Designing a minibinder against a bacterial DUF4402 domain-containing protein

Target sequence: MKRKWAAITAGALLATLVASHGWAQEMVIQNNRGLSFGSFVAGSGGSVAVSPSGQRSAGGDVLLIRSGEGIAAEFTVTGDTQATYTIQLPGDDFVTLTGPGSDMFINAFTSAPSGAGGQLSAGGSQSLTVGGTLNVGIAQGPGDYAGTFSVIVNYN

Starting binder: MSEEEVVVKPKLMIELTEEQREEVLEKLKEGNNNYGKFIRGLIEAYKESKGRDNEELAKLIAYLAEKAGDFDPETKKEAEEIVKEYEQ

Structure prediction before any mutation:
């Protein structure tokens, strides 16, 4: 008796298995909210830190004004359900802010999740928050400063 | 690899209300009372600033020089010179 039907069935199952391996979803990151250090008075200089949870703190002689809040940057990462991923943040002194006075630098970028600890939900998404530390010069000119930074995500 | 660019907009001292100037004074009193060092920093920023931001710095310097406790005579003299320039 010929086995033509069994061979066709086995071939279809193998093709199905191969096809399923080739359709990994491309990872996407989307910014929902920018990073803000709020409003502060520089005094004789120091730093302003914003944590991934949005908590603000000052170092040196910087004074934080209560009416200005720190805001962590927020992103939505989407991709394969429950997949793990890595977050890459800018290195120290790579990000500059420009404005009325001398350039300011952002150091000590932090995130939640961090490093290789990203994991998408069963729905294929995760919220990612990013904070950093702004360095404020001794004679820092007052006003509005602005710049940009990049966040990179990759599957593990 | 996926990459996203983000805008950052910190606000380094803007126009302060009277309440916000009082807040600054209150925080200086709660700290180590280093009025001279703090005011010295504002004076140096004043020297670098132009126009509206310079005017707002002068207002804060004048307020703190009047309301703060004792601080070094040299800084106090410079603050008074700035107040005179602003009032003209």
């Amino acid at each position: 008796m010929k086995r033509k039907w069994a061979a066709i069935t086995a071939g279809a199952l193998l093709a199905t298995l191969v096809a399923s391996h080739g359709w990994a979803q491309e990872m996407v990151i989307q910014n929902n909210r920018g990073l803000s250090f709020g409003s502060f008075v520089a005094g004789s200089g120091g730093s302003v830190a914003v944590s991934p949870s949005g908590q603000r703190s000052a170092g040196g002689d910087v004074l934080l004004i209560r009416s200005g809040e720190g805001i962590a940057a927020e992103f939505t990462v989407t991709g394969d359900t429950q997949a793990t991923y890595t977050i890459q943040l800018p290195g120290d002194d790579f990000v500059t802010l420009t404005g009325p006075g001398s350039d300011m630098f952002i150091n000590a970028f932090t995130s939640a999740p961090s490093g290789a600890g990203g994991q998408l939900s069963a729905g294929g998404s995760q919220s990612l928050t990013v904070g950093g530390t702004l360095n404020v010069g001794i004679a820092q000119g007052p006003g509005d400063y602005a710049g940009t930074f990049s966040v990179i995500v990759n599957y593990n | 690899m996926s990459e996203e660019e983000v805008v950052v907009k910190p606000k380094l001292m803007i126009e302060l209300t009277e309440e916000q100037r009082e807040e600054v004074l209150e925080k200086l009193k709660e700290g180590n009372n280093n009025y001279g060092k703090f005011i010295r920093g504002l004076i140096e920023a004043y020297k670098e600033s132009k126009g509206r931001d310079n005017e707002e710095l002068a207002k804060l310097i004048a307020y703190l020089a009047e309301k703060a406790g004792d601080f070094d005579p040299e800084t106090k003299k410079e603050a008074e010179e700035i107040v005179k320039e602003y009032e003209q």

The site lies along the target's strands. The binder's first strand pairs with the target backbone from Gly143 to Val153 on one side and around Gly38 and Phe40 on the other. Its three helices reach target residues including Val41, Leu63 and Pro142.

All structures and binding changes here come from a prediction model's assessment of each interface, not from measurement. Every mutation is in the binder and is judged against the current lead, initially the starting design.

1. Problem: What does changing lysine 27 to serine do? Solution: The mutation is predicted to be beneficial. In the first helix, lysine packs against target Leu63 and hydrogen-bonds to the Leu64 backbone, while serine keeps only the packing. A small side chain appears sufficient, though the contacts do not explain the gain. This variant becomes the current lead.

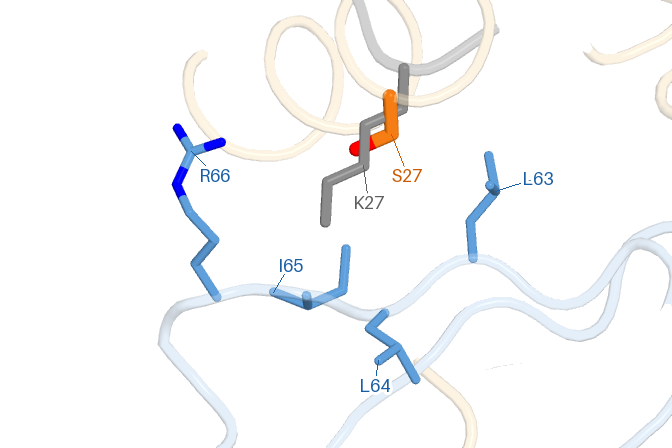
Lysine 27 to serine near target Leu63, Leu64, Ile65 and Arg66, with the old side chain gray, the new one orange and target residues blue. The close-ups each come from a single predicted structure, whose polar contacts are dashed; only those that persist from model to model count as bonds in the text.

2. Problem: How do valine 8 to lysine, asparagine 33 to aspartate and glycine 41 to phenylalanine fare together? Solution: They are predicted to be strongly deleterious, and the model cannot place the binder reliably. Val8 sits among target Leu35, Phe37, Leu97, Ile106 and Phe149, where burying a charge is probably costly. The other two positions only graze the target, but their mutations may contribute.

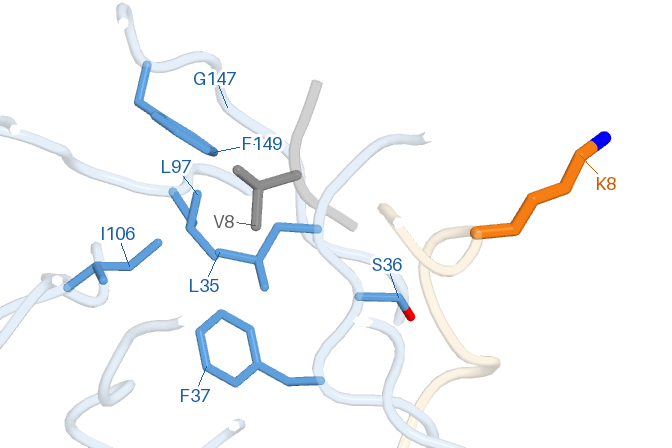
Valine 8 to lysine, overlaid on the earlier pose, with target Leu35, Phe37, Leu97, Ile106 and Phe149.

3. Problem: What follows from lysine 11 to serine? Solution: The predicted effect is neutral, so lysine stays. This strand position trades backbone hydrogen bonds with target Gly38 and Phe40 for a hydrogen bond to Asp144. The lysine side chain itself seems dispensable.

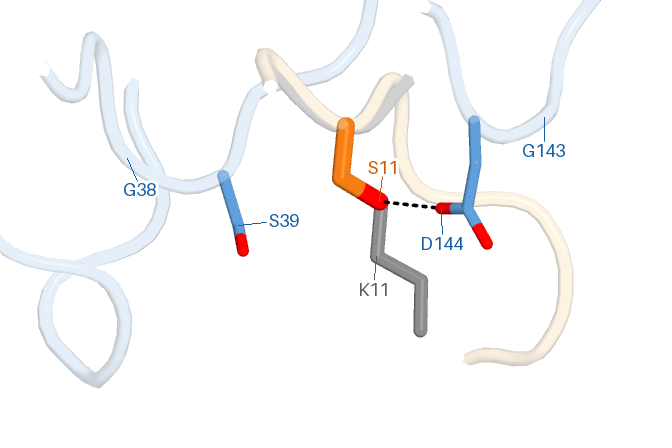
Lysine 11 to serine beside target Gly38, Ser39 and Asp144.

4. Problem: What happens with lysine 11 to asparagine, glutamine 20 to leucine and valine 24 to methionine? Solution: The combination is predicted to be severely deleterious, leaving the binder's placement uncertain. In the first helix, Gln20 packs against target Ile65 and hydrogen-bonds to Ser67, a bond leucine's side chain cannot make. Methionine may crowd the nearby target Val41 and Leu63. No single cause is isolated.

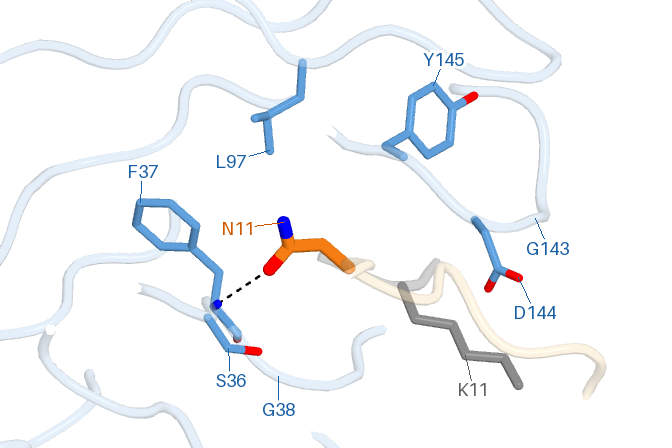
Lysine 11 to asparagine near target Phe37, Gly38 and Asp144.

5. Problem: What comes of pairing valine 6 to alanine with proline 10 to valine? Solution: A beneficial effect is predicted, and both enter the current lead. Ala6 loses target Gly34 but retains Asn31, Phe75 and Phe149. Val10 keeps proline's contacts with target Phe37, Leu97, Leu134 and Tyr145 and adds Phe40. Valine suits a strand better than proline, a plausible but unisolated explanation.

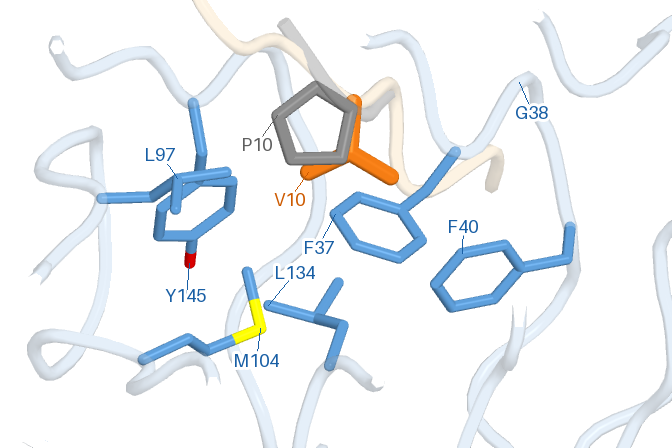
Proline 10 to valine among target Phe37, Phe40, Leu97, Leu134 and Tyr145.

6. Problem: How does leucine 12 to histidine affect the interface? Solution: It is predicted to be strongly beneficial and is carried forward. Near the strand's end, histidine keeps leucine's packing against target Phe40, Ala42, Gln140 and Pro142, gives up Tyr145, and gains Val41 and Gly141. It also hydrogen-bonds to the target's Gln140 backbone. A ring that both packs and bonds probably suits this loop-lined pocket.

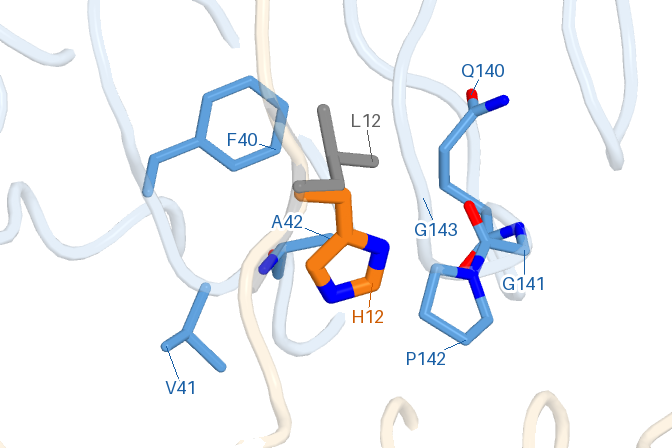
Leucine 12 to histidine with target Phe40, Val41, Ala42 and Gln140 through Gly143.

7. Problem: What results from valine 8 to serine, valine 10 to phenylalanine and lysine 37 to asparagine? Solution: The variant is predicted to be deleterious and is dropped. Ser8 loses target Phe37, Leu97 and Ile106, and Asn37 in the second helix loses the salt bridge to target Asp61. Phe10 adds target Met104 and Tyr145, but any benefit may be outweighed by those losses or by crowding.

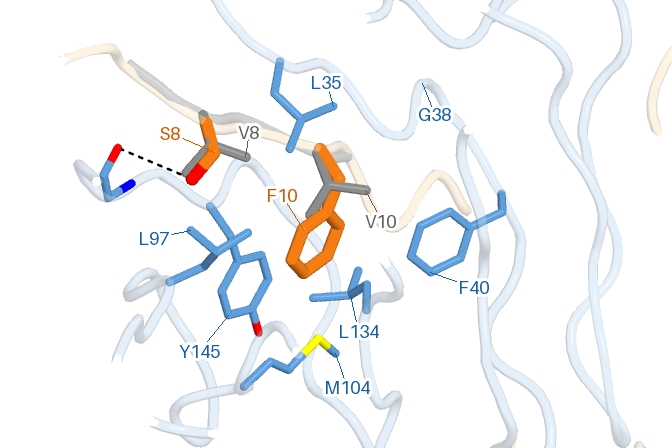
Valine 10 to phenylalanine and valine 8 to serine near target Leu35, Phe40, Leu97, Met104 and Tyr145.

8. Problem: Does changing leucine 60 to glutamine matter? Solution: The prediction is strongly deleterious. Leu60, in the third helix, only brushes target Val41, and glutamine makes no lasting contact. So small a change does not account for the result. Leucine may instead support the binder's own hydrophobic core.

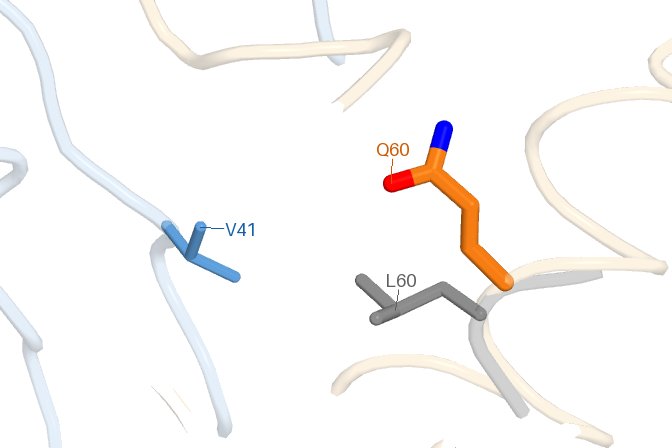
Leucine 60 to glutamine near target Val41.

9. Problem: What is the effect of glutamate 5 to phenylalanine with leucine 16 to alanine? Solution: Together they are predicted to be highly deleterious. Phe5 packs against target Ser150 but forfeits glutamate's hydrogen bond and packing with Thr148. In the loop after the strand, Ala16 loses leucine's light touch on target Val41 and Ile65. Either loss could matter.

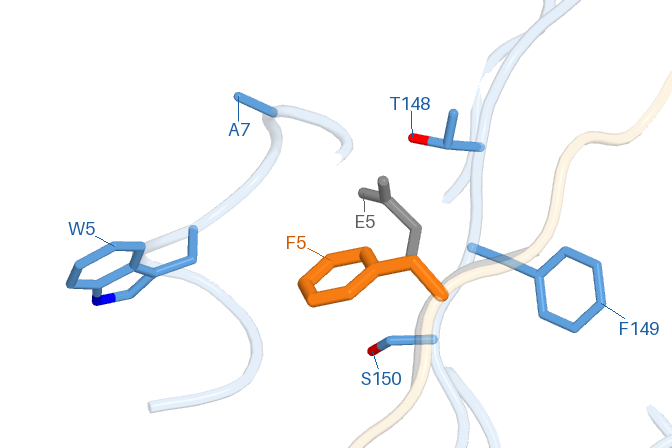
Glutamate 5 to phenylalanine near target Thr148, Phe149 and Ser150.

10. Problem: How does alanine 6 to valine perform alongside leucine 42 to tyrosine? Solution: A strongly deleterious effect is predicted. Val6 regains target Gly34, and Tyr42 in the second helix packs against target Val41, which leucine only skims. These added contacts do not explain the decline. Since earlier leads accommodate Val6, the bulky tyrosine is the likelier cause.

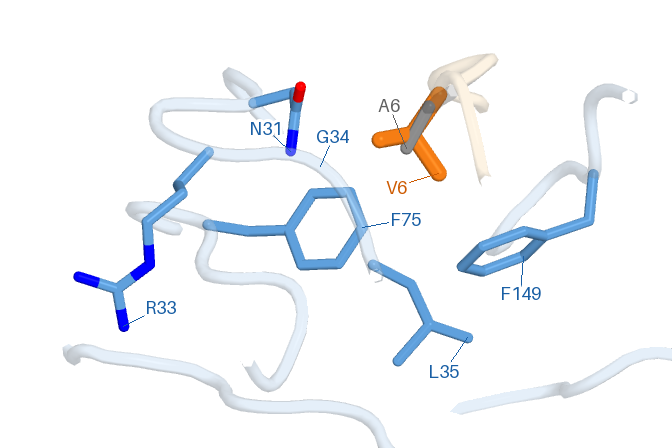
Alanine 6 to valine with target Asn31, Gly34, Phe75 and Phe149.

11. Problem: What do lysine 9 to arginine and leucine 28 to phenylalanine do? Solution: The pair is predicted to be deleterious. Arg9 keeps the backbone bonds to target Leu35 and Phe37 but loses packing against Ser36. Phe28 still meets target Leu63, while neighboring binder Ser27 no longer does. The larger side chains may shift the fit.

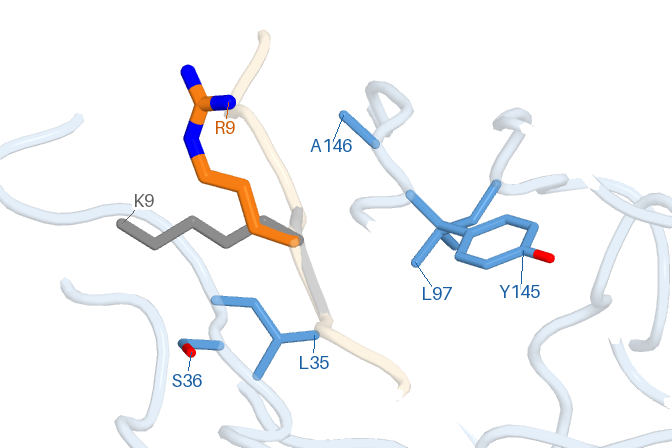
Lysine 9 to arginine near target Leu35, Ser36 and Ala146.

12. Problem: What happens when alanine 6 to valine accompanies glutamate 18 to aspartate and leucine 57 to tyrosine? Solution: This combination is predicted to be beneficial, and all three join the current lead. Val6 again reaches target Gly34. Position 18 stays off the target, and Tyr57 in the third helix packs against target Pro142 as leucine does. Aromatic rings often sit well against proline, but the credit cannot be divided. The result strengthens the suspicion of Tyr42 in variant 10.

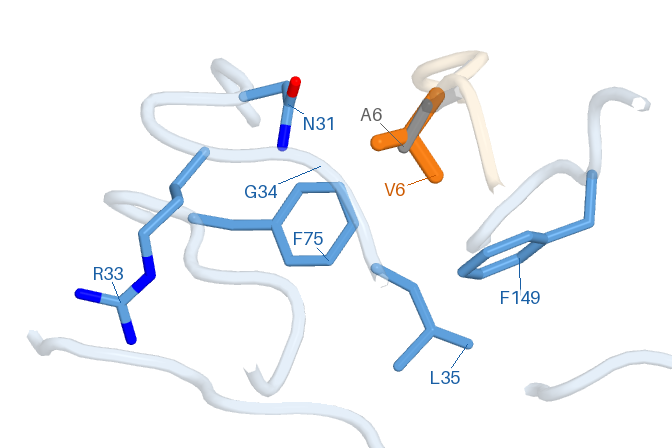
Alanine 6 to valine beside target Asn31, Arg33, Gly34, Phe75 and Phe149.

13. Problem: How do valine 7 to phenylalanine and isoleucine 14 to phenylalanine fare? Solution: They are predicted to be severely deleterious. Phe7 keeps the backbone bond to target Leu35 and adds Thr148, while Phe14, just past the strand, adds target Gly143 to its Pro142 contact. However, binder His12 loses target Gly141, and binder Met13 changes partners. The rings may displace the strand's end.

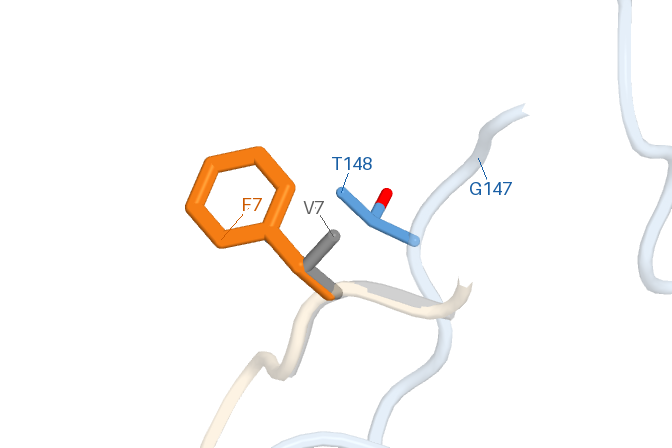
Valine 7 to phenylalanine near target Gly147 and Thr148.

14. Problem: What follows from valine 10 to alanine with histidine 12 to isoleucine? Solution: The pair is predicted to be neutral and is not kept. Ala10 retains target Phe40 but loses Phe37, Leu97 and Leu134. Ile12 gives up histidine's hydrogen bonds to the target backbone at Ala42, Gln140 and Gly141, yet reaches Met104 and Tyr145. Isoleucine may fill space that alanine vacates, so those bonds appear replaceable.

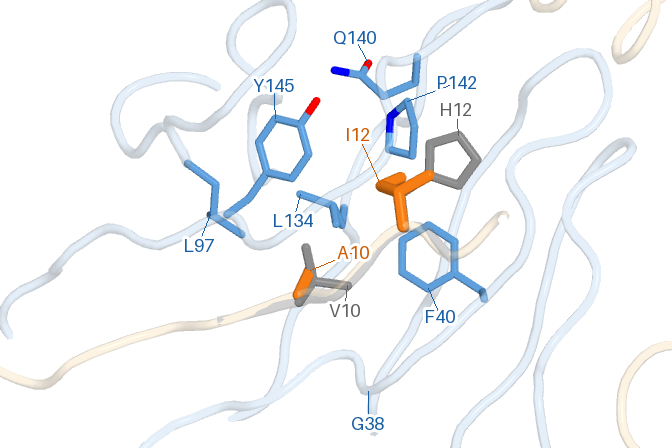
Histidine 12 to isoleucine and valine 10 to alanine with target Phe40, Leu97, Leu134, Gln140 and Tyr145.

15. Problem: What comes of serine 2 to glutamate, valine 6 to leucine and lysine 11 to aspartate? Solution: The predicted outcome is strongly deleterious. Glu2 loses serine's hydrogen bonds to the target backbone at Met27 and Ile29 and lies near target Glu26. Asp11 bonds to target Ser39 but approaches Asp144. Leu6 adds target Arg33 and Ala73. Repulsion between like charges is a likely cause, though crowding by leucine remains possible.

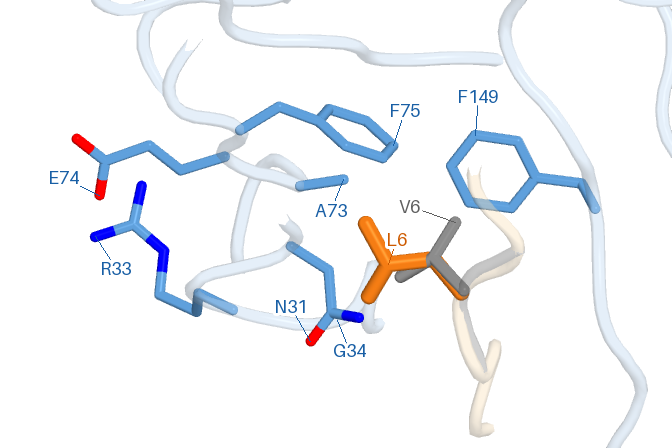
Valine 6 to leucine among target Asn31, Arg33, Ala73, Phe75 and Phe149.

The best design is variant 12, with a confidently modelled interface and a large predicted improvement over the start. It carries Val10, His12, Asp18, Ser27 and Tyr57, with the original Val6 restored.

Final binder: MSEEEVVVKVKHMIELTDEQREEVLESLKEGNNNYGKFIRGLIEAYKESKGRDNEEYAKLIAYLAEKAGDFDPETKKEAEEIVKEYEQ

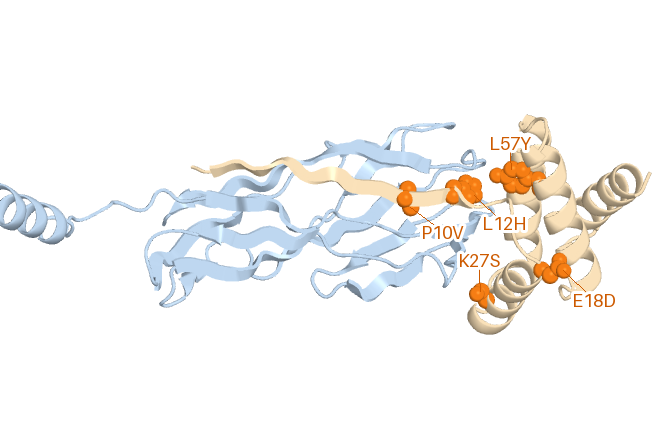
The whole final complex, with the target pale blue, the binder pale orange and side chains that differ from the start as orange spheres.

For this target, the predictions favor an extended binder strand that pairs with the target backbone on both sides. Binder positions 6, 8 and 10 suit compact hydrophobic side chains, valine in the best design, facing the groove lined by target Phe149, Phe37 and Leu97. Position 12 favors histidine over leucine, although isoleucine does comparably when paired with Ala10. Polar Ser2 and Glu5 supply hydrogen bonds along the strand.

In the binder's helices, the predictions favor serine over lysine at 27 and leucine over glutamine at 60. The best design also keeps Gln20 near target Ser67, Lys37 opposite target Asp61, and Tyr57 against target Pro142.

On the less certain evidence of combined mutations, the predictions argue against polar or charged residues at binder position 8, acidic residues at 2 and 11, and added aromatic bulk at 5, 7, 14, 28, 41 and 42.